# Pairing a minibinder with the strand edge of a cyanobacterial metal-binding protein

This site poses a mixed chemical problem. An exposed strand offers backbone hydrogen bonds and carries positively charged arginines, while the neighbouring surface combines aliphatic side chains with scattered polar groups. A binder has to cover the greasy parts without leaving polar atoms stranded. The target is a metal-binding protein from Cyanobacteriota, possibly a single domain of it, and the binder has 63 residues. Every structure and outcome here is computed, with no binding measurements behind it.

Target sequence: MAQHVLIVCEACGSDKKTPGDTPGKRLMRQLQVLHQQWPRRAELDLETTGCLCVCDRPCAIAFVGTHKPSFLFGDLSPETSAEDLLIAAELYLDKADGMVPAYDLPLPLRSRRIARIPAAP

Starting binder: SEYTDDFEFGGISVRLIVNIDDNGDVEIELQADRPLSLKTQRELIKNVAKIHRYFRRLIRREA

The two are predicted to dock like this:
């Protein structure tokens, strides 16, 4: 059972109102493809959540792990971020305290980490 | 610059710390007094995302 989850924000309200996908749904589909092929897939669950301010347009995701701080990333490209997110996930999994230094992140993510939500002491 | 505020969320004491750097980039840190369930983390993530966009929009207006 995975102790870590990558949560992907879908569009506000989570409903499709017109033809075409939301940015978050496109990102999630790419993540699902890469995750299925990923040797470490059992260590990380993928989840979606609605209404994480996607109607304000940036793709947002969060890493959550047992006894680790949670990290929110925003302004992510739905077309190009999925591979970088799995690289970041490996770093998050491998750090016992979950504290991934910004300079270790793939370049497109380094300026996109926008929040830290601590685990309890 | 740094903005701080304290609030209660589901009986948990939470401190909001908003840092705005010289480029106008906003980074938010929460501090909590106890472990957070996945449900609580999900709710806080939603709130933090909204707060982040609020500050980012505010800074753009003032620039």
């Amino acid at each position: 059972m995975a102790q870590h989850v990558l949560i992907v924000c879908e569009a506000c309200g989570s409903d499709k109102k017109t033809p075409g996908d939301t940015p978050g749904k496109r990102l999630m589909r790419q993540l699902q493809v890469l995750h299925q092929q990923w040797p470490r897939r059992a260590e990380l669950d993928l989840e979606t959540t609605g209404c994480l301010c996607v109607c304000d347009r940036p793709c947002a995701i969060a890493f959550v792990g047992t006894h680790k701080p949670s990290f929110l990333f925003g302004d992510l490209s739905p077309e190009t971020s999925a591979e970088d997110l799995l690289i970041a996930a490996e770093l998050y999994l491998d750090k016992a305290d979950g504290m991934v230094p910004a300079y270790d992140l793939p370049l497109p993510l380094r300026s996109r980490r926008i929040a830290r939500i601590p685990a309890a002491p | 610059s740094e903005y701080t505020d304290d609030f209660e969320f589901g009986g948990i004491s939470v401190r909001l710390i908003v840092n705005i750097d010289d480029n106008g980039d906003v980074e938010i840190e929460l501090q909590a007094d106890r472990p957070l369930s996945l449900k609580t983390q999900r709710e806080l993530i939603k709130n933090v995302a909204k707060i982040h966009r609020y500050f980012r929009r505010l800074i753009r207006r003032e620039a």

In the starting model, the binder's third strand pairs with target Ile114 and Arg116, and its helix lies across target Leu52, Ala62 and Ile117. Each candidate carries mutations in the binder and is compared with the baseline, the best design up to that point.

## 1. Glu29Lys, Ile45Tyr, Arg53Leu

With Glu29Lys, Ile45Tyr and Arg53Leu, predicted binding is greatly reduced. The candidate has no reliable docked structure, so explanations rest on the baseline. There, Glu29 forms a salt bridge with target Arg116, Ile45 sits against target Ala62 and Ile117, and Arg53 only grazes the surface. Lysine brings a like charge toward the arginine, and tyrosine may be too large for the aliphatic patch.

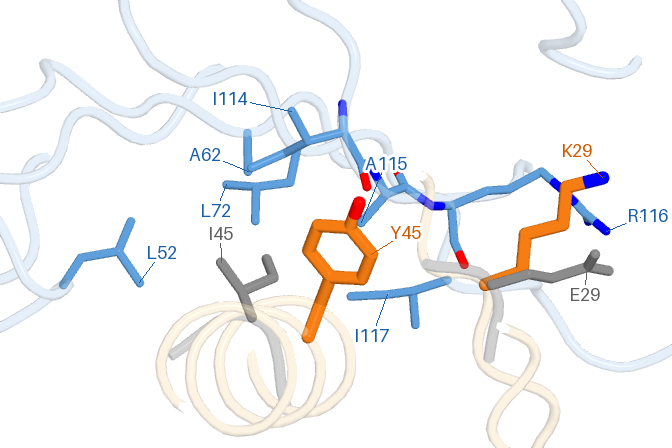
Ile45Tyr and Glu29Lys laid onto the baseline pose near target Ala62, Arg116 and Ile117, with old side chains gray, new ones orange and target residues blue. Dashes in these pictures mark polar contacts in a single prediction; only those that persist from model to model count as bonds in the text.

## 2. Ile28Leu, Gln41Ala, Lys50Arg

Combining Ile28Leu, Gln41Ala and Lys50Arg leaves predicted binding sharply reduced, with no dependable placement. In the baseline, Ile28 pairs through its backbone with target Ile114 and Arg116, Gln41 hydrogen-bonds to target Ser70, and Lys50 rests on target Cys53. Two swaps are conservative, whereas alanine cannot replace glutamine's hydrogen bond, which makes it the likeliest suspect.

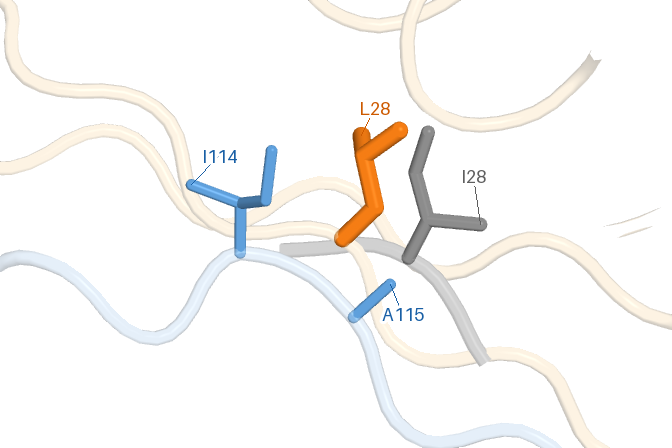
Ile28Leu beside target Ile114 and Ala115.

## 3. Gln31Arg, Leu38Met, Val48Ala

Gln31Arg, Leu38Met and Val48Ala give greatly improved predicted binding, and this candidate becomes the baseline. On the helix, Leu38 only brushed target Val64, but Met38 lies against target Gln3, Val5, Val64 and Gly65. Its long, flexible chain plausibly reaches surface that branched leucine cannot.

On the strand, Arg31 firms up a faint contact with target Pro118, while the smaller Ala48 in the helix mostly withdraws from target Ala115. Binder Gln41 also gains a hydrogen bond to the backbone of target Gly65. The three mutations share the credit.

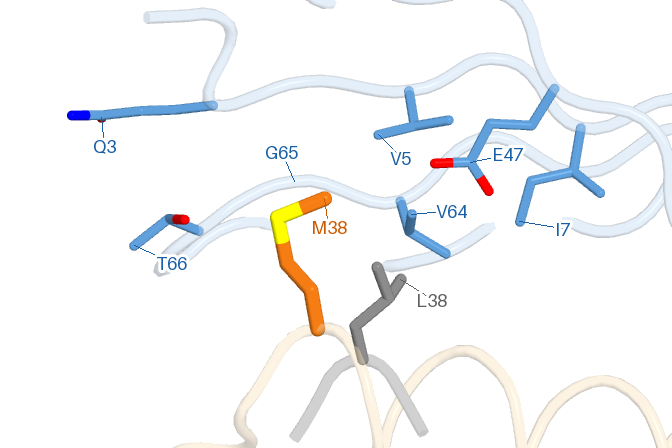
Leu38Met with target Gln3, Val5, Val64 and Gly65.

## 4. Glu29Gly, Arg34Phe, Ile45Thr

Predicted binding is heavily reduced by Glu29Gly, Arg34Phe and Ile45Thr, and the complex is no longer modelled with confidence. Ile45 had covered target Ala62, Ser70, Leu72 and Ile117, a largely nonpolar patch that small, polar threonine probably fills poorly. Glycine removes the salt bridge to target Arg116 and may loosen the strand. Arg34, in a loop, had hardly reached target Ala120.

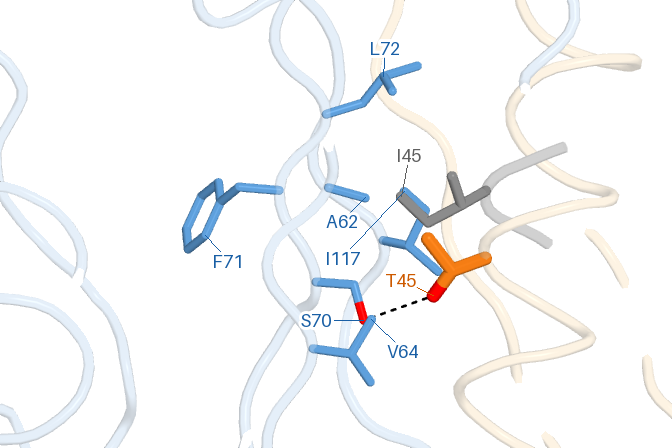
Ile45Thr among target Ala62, Ser70, Leu72 and Ile117.

## 5. Glu27Lys, Glu29Tyr

For Glu27Lys with Glu29Tyr, predicted binding is reduced. These strand glutamates had formed salt bridges with target Arg113 and Arg116, respectively. Lys27 and Tyr29 still lean on those arginines but cannot offset their charge. New contacts between the binder's loop and the target's tail apparently do not make up the difference.

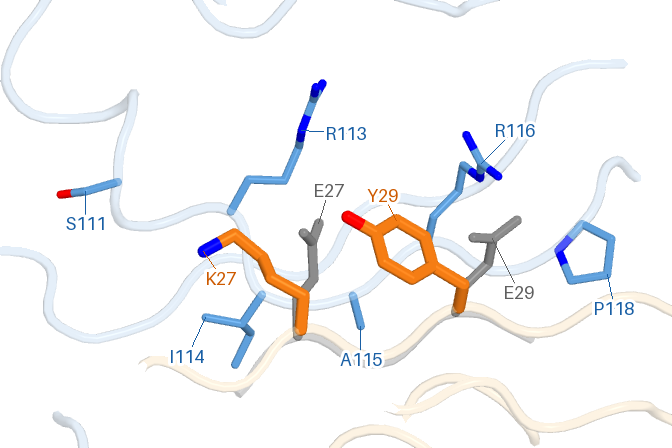
Glu27Lys and Glu29Tyr facing target Arg113 and Arg116.

## 6. Ala32Trp, Met38Tyr, Leu44Ile

The set Ala32Trp, Met38Tyr and Leu44Ile shows strongly reduced predicted binding and no trustworthy pose. Ala32 had only skimmed target Ala120 and Pro121, and Leu44 target Ile117. Met38 had fitted closely around target Val5, Val64 and Gly65, where a rigid ring may adapt less well. Tryptophan could also crowd the target's tail.

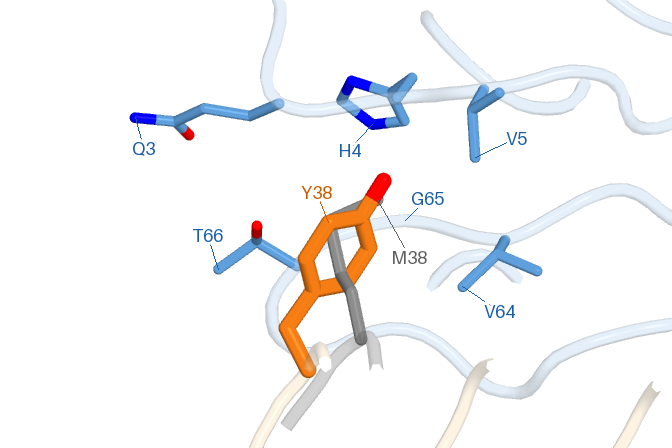
Met38Tyr near target Val5, Val64 and Gly65.

## 7. Ile28Tyr, Ala32Met, Gln41Glu

After Ile28Tyr, Ala32Met and Gln41Glu, predicted binding is much reduced, and docking is uncertain. Gln41 had hydrogen-bonded to target Ser70 and the backbone of target Gly65. Glutamate keeps its shape but loses the amide donor and adds a charge. The other mutations enlarge strand residues, including Ile28, which had sat against the small target Ala115.

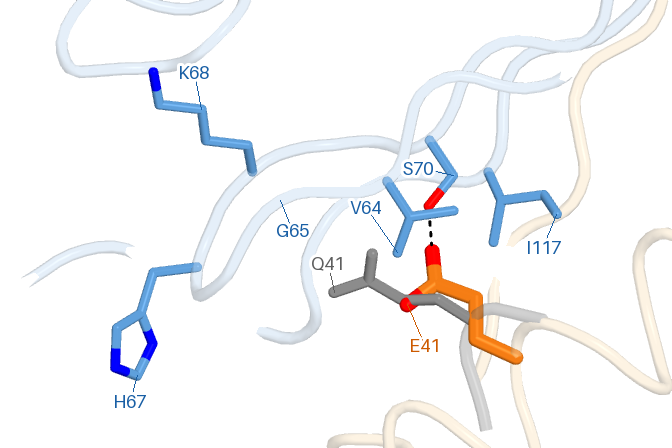
Gln41Glu with target Val64, Gly65 and Ser70.

## 8. Arg42Tyr, Ile45Phe, Arg53Val

Three helix mutations, Arg42Tyr, Ile45Phe and Arg53Val, leave predicted binding greatly reduced. No convincing complex emerges. Tyrosine cannot keep the salt bridge from Arg42 to target Glu47, while Arg53 had no lasting contact to lose. Phenylalanine preserves the nonpolar character of binder position 45, so any harm there probably comes from shape.

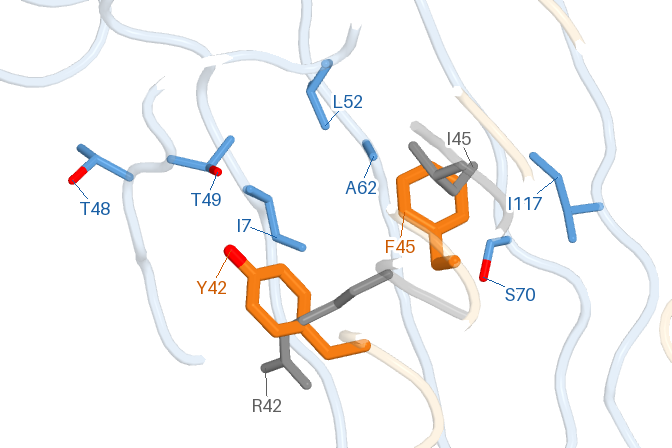
Ile45Phe and Arg42Tyr near target Ile7, Ala62 and Ile117.

## 9. Glu27Asp, Ile28Asp, Glu29Arg

Predicted binding is severely reduced with Glu27Asp, Ile28Asp and Glu29Arg, and the binder finds no settled position. Asp27 shortens the reach toward target Arg113. Asp28 puts a charge, and a poor strand former, where isoleucine had met target Ala115. Arg29 replaces an attraction to target Arg116 with a likely repulsion. Any of these could weaken the strand pairing.

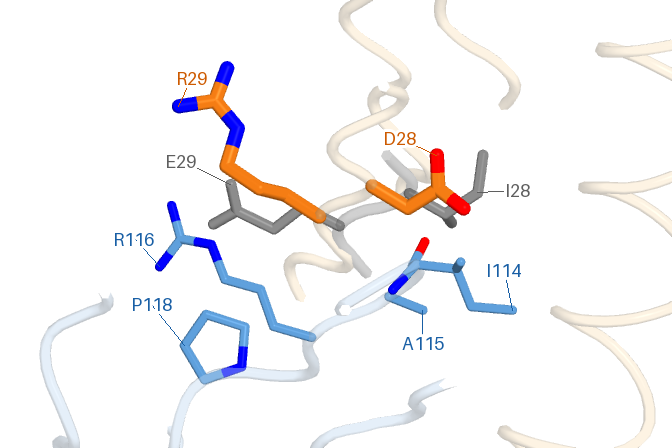
Ile28Asp and Glu29Arg laid onto the baseline pose beside target Ala115 and Arg116.

## 10. Leu30Val, Arg56Gly

Leu30Val and Arg56Gly together give greatly reduced predicted binding. Val30 keeps leucine's backbone bond to target Arg116 and its contact with target Ile117, and adds target Pro118. Gly56 gives up a salt bridge with target Asp56, but also escapes the like charge of target Arg57. These contacts do not explain so large a drop, though glycine may destabilize the helix.

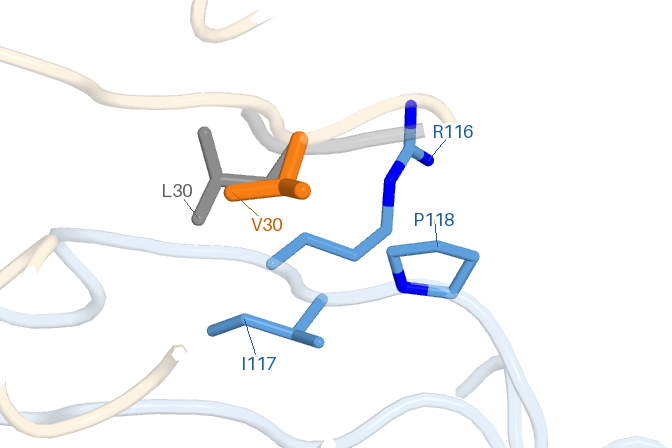
Leu30Val against target Arg116, Ile117 and Pro118.

## 11. Glu27Asp, Glu29Leu, Ala48Ile

With Glu27Asp, Glu29Leu and Ala48Ile, predicted binding is again sharply reduced, and the pose is unresolved. One strand acid is shortened and the other removed, probably weakening the attraction to target Arg113 and Arg116. Isoleucine also adds bulk where Ala48 only just met target Ala115, which might push the helix away.

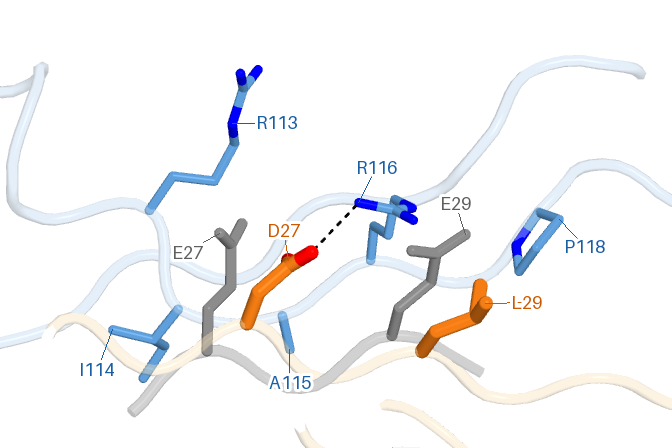
Glu29Leu and Glu27Asp opposite target Arg113 and Arg116.

## 12. Glu29Ala, Leu36Ile

Glu29Ala and Leu36Ile leave predicted binding essentially unchanged, so the baseline stays. Ala29 still touches target Arg116 without a salt bridge. In the loop, Ile36 settles on target Pro118, where leucine had only grazed target Ile117, and binder Gln41 gains backbone hydrogen bonds to target Lys68 and Pro118. The Glu29 salt bridge therefore seems dispensable, at least here, and its loss alone may not explain the earlier declines.

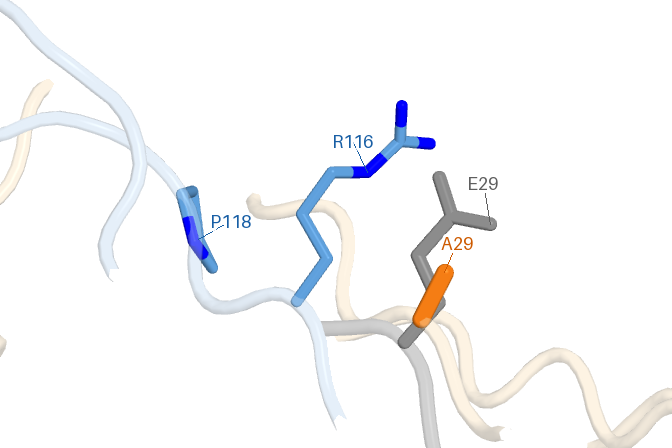
Glu29Ala next to target Arg116 and Pro118.

## 13. Gln41Glu, Arg56Gln

Pairing Gln41Glu with Arg56Gln gives heavily reduced predicted binding and no credible docking. Glutamine at binder position 56 cannot form the salt bridge with target Asp56. Glu41 again removes the donor that probably served the backbone carbonyl of target Gly65. Its recurrence with a different partner strengthens the suspicion without isolating it.

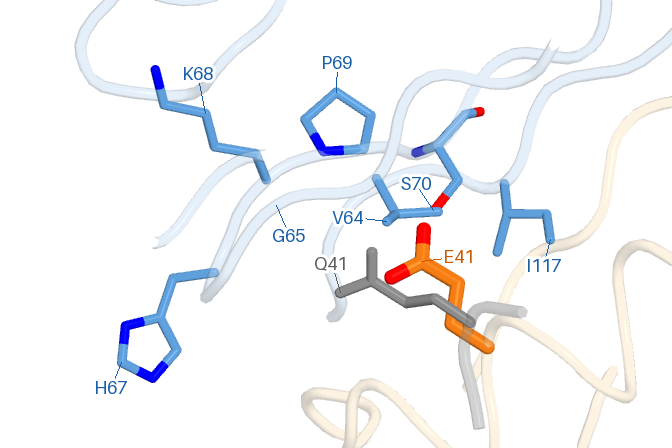
Gln41Glu laid onto the baseline pose near target Gly65, Lys68 and Ser70.

## 14. Asn19Glu, Asp25Arg

Predicted binding is improved by Asn19Glu and Asp25Arg, and both enter the baseline. Neither original residue had a persistent target contact. Glu19 now reaches from the second strand to form a salt bridge with target Arg116, and Arg25, on the third, rests against target Ser111. Binder Glu27 also gains a salt bridge to target Arg116. Surrounding that arginine with acids plausibly helps, although the two mutations are not tested separately.

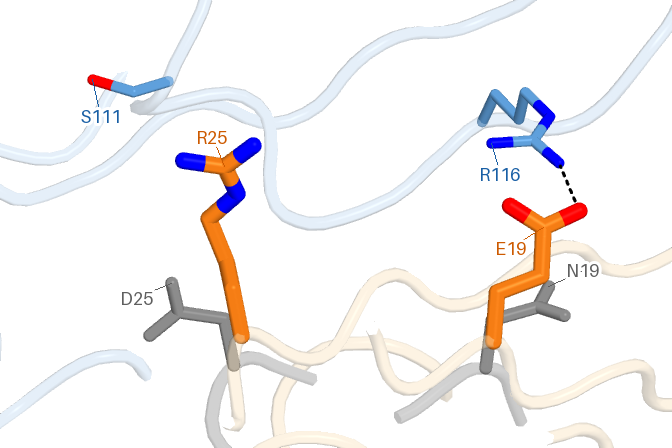
Asn19Glu and Asp25Arg with target Ser111 and Arg116.

## 15. Gly10Glu, Ile28Leu, Ala32Gly

Gly10Glu, Ile28Leu and Ala32Gly yield improved predicted binding and are carried forward. Leu28 keeps isoleucine's backbone pairing and its contact with target Ala115, so leucine is tolerated and probably did not cause the drop in candidate 2. Glu10, in a loop, makes no stable contact, and Gly32 just brushes target Pro121.

Nearby, binder Arg31 now meets target Pro121 and binder Leu36 pairs with the backbone of target Ala119, while binder Gln41 leaves target Val64 and Gly65. Glycine may let the target's tail settle closer, but no single mutation can be credited.

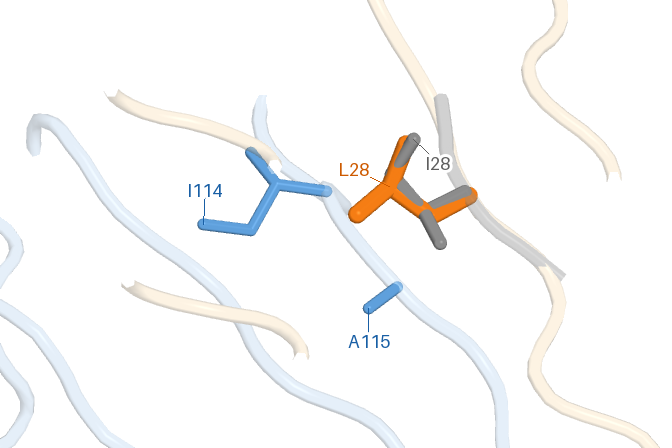
Ile28Leu alongside target Ile114 and Ala115.

## 16. Gln41Ala, Lys50Arg

With Gln41Ala and Lys50Arg, predicted binding is greatly reduced, and no reliable pose remains. Baseline Gln41 hydrogen-bonds to target Ser70 and the backbones of target Lys68 and Ile117, a network beyond alanine's methyl group. Lys50 lies on target Cys53, and arginine keeps its charge. The lost amide is the likelier cause, though these two mutations never appear apart.

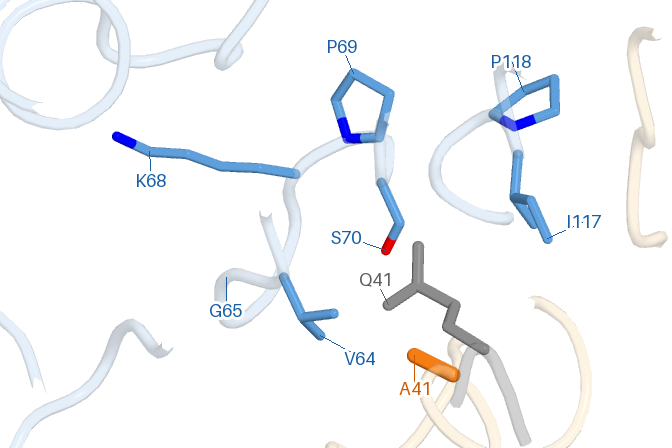
Gln41Ala near target Lys68, Ser70 and Ile117.

## What the predictions favor

The best design is candidate 15, with a confidently modelled interface and predicted binding greatly improved over the start. It carries Gly10Glu, Asn19Glu, Asp25Arg, Ile28Leu, Gln31Arg, Ala32Gly, Leu38Met and Val48Ala.

Final binder: SEYTDDFEFEGISVRLIVEIDDNGRVELELRGDRPLSMKTQRELIKNAAKIHRYFRRLIRREA

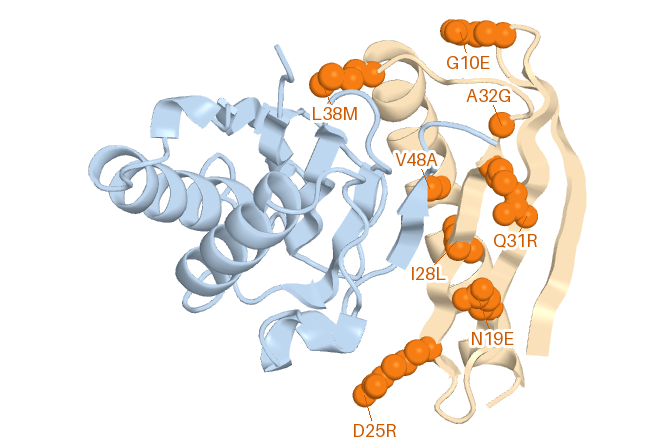
The final complex, with the target pale blue, the binder pale orange and side chains that differ from the start as orange spheres.

Because mutations come in groups, preferences at single positions are inferences. Along the strand, the predictions favor backbone pairing from binder positions 28 and 30 to target Ile114 and Arg116, with leucine or isoleucine at 28. Glutamates at binder positions 19, 27 and 29 complement target Arg113 and Arg116, although 29 can tolerate alanine. A small residue at binder position 32 appears to suit the target's tail.

On the binder's helix, they favor flexible Met38 over target Val64, the neutral amide of Gln41 beside target Ser70, Arg42 opposite target Glu47, and aliphatic Ile45 on target Ala62, Leu72 and Ile117. Small Ala48 fits, and Arg56 is best retained.

The binder changes to avoid are positive charges at 27 or 29, bulk at 32, rings at 28, 38 or 45, a small polar residue at 45 and, most consistently, loss of the glutamine at 41.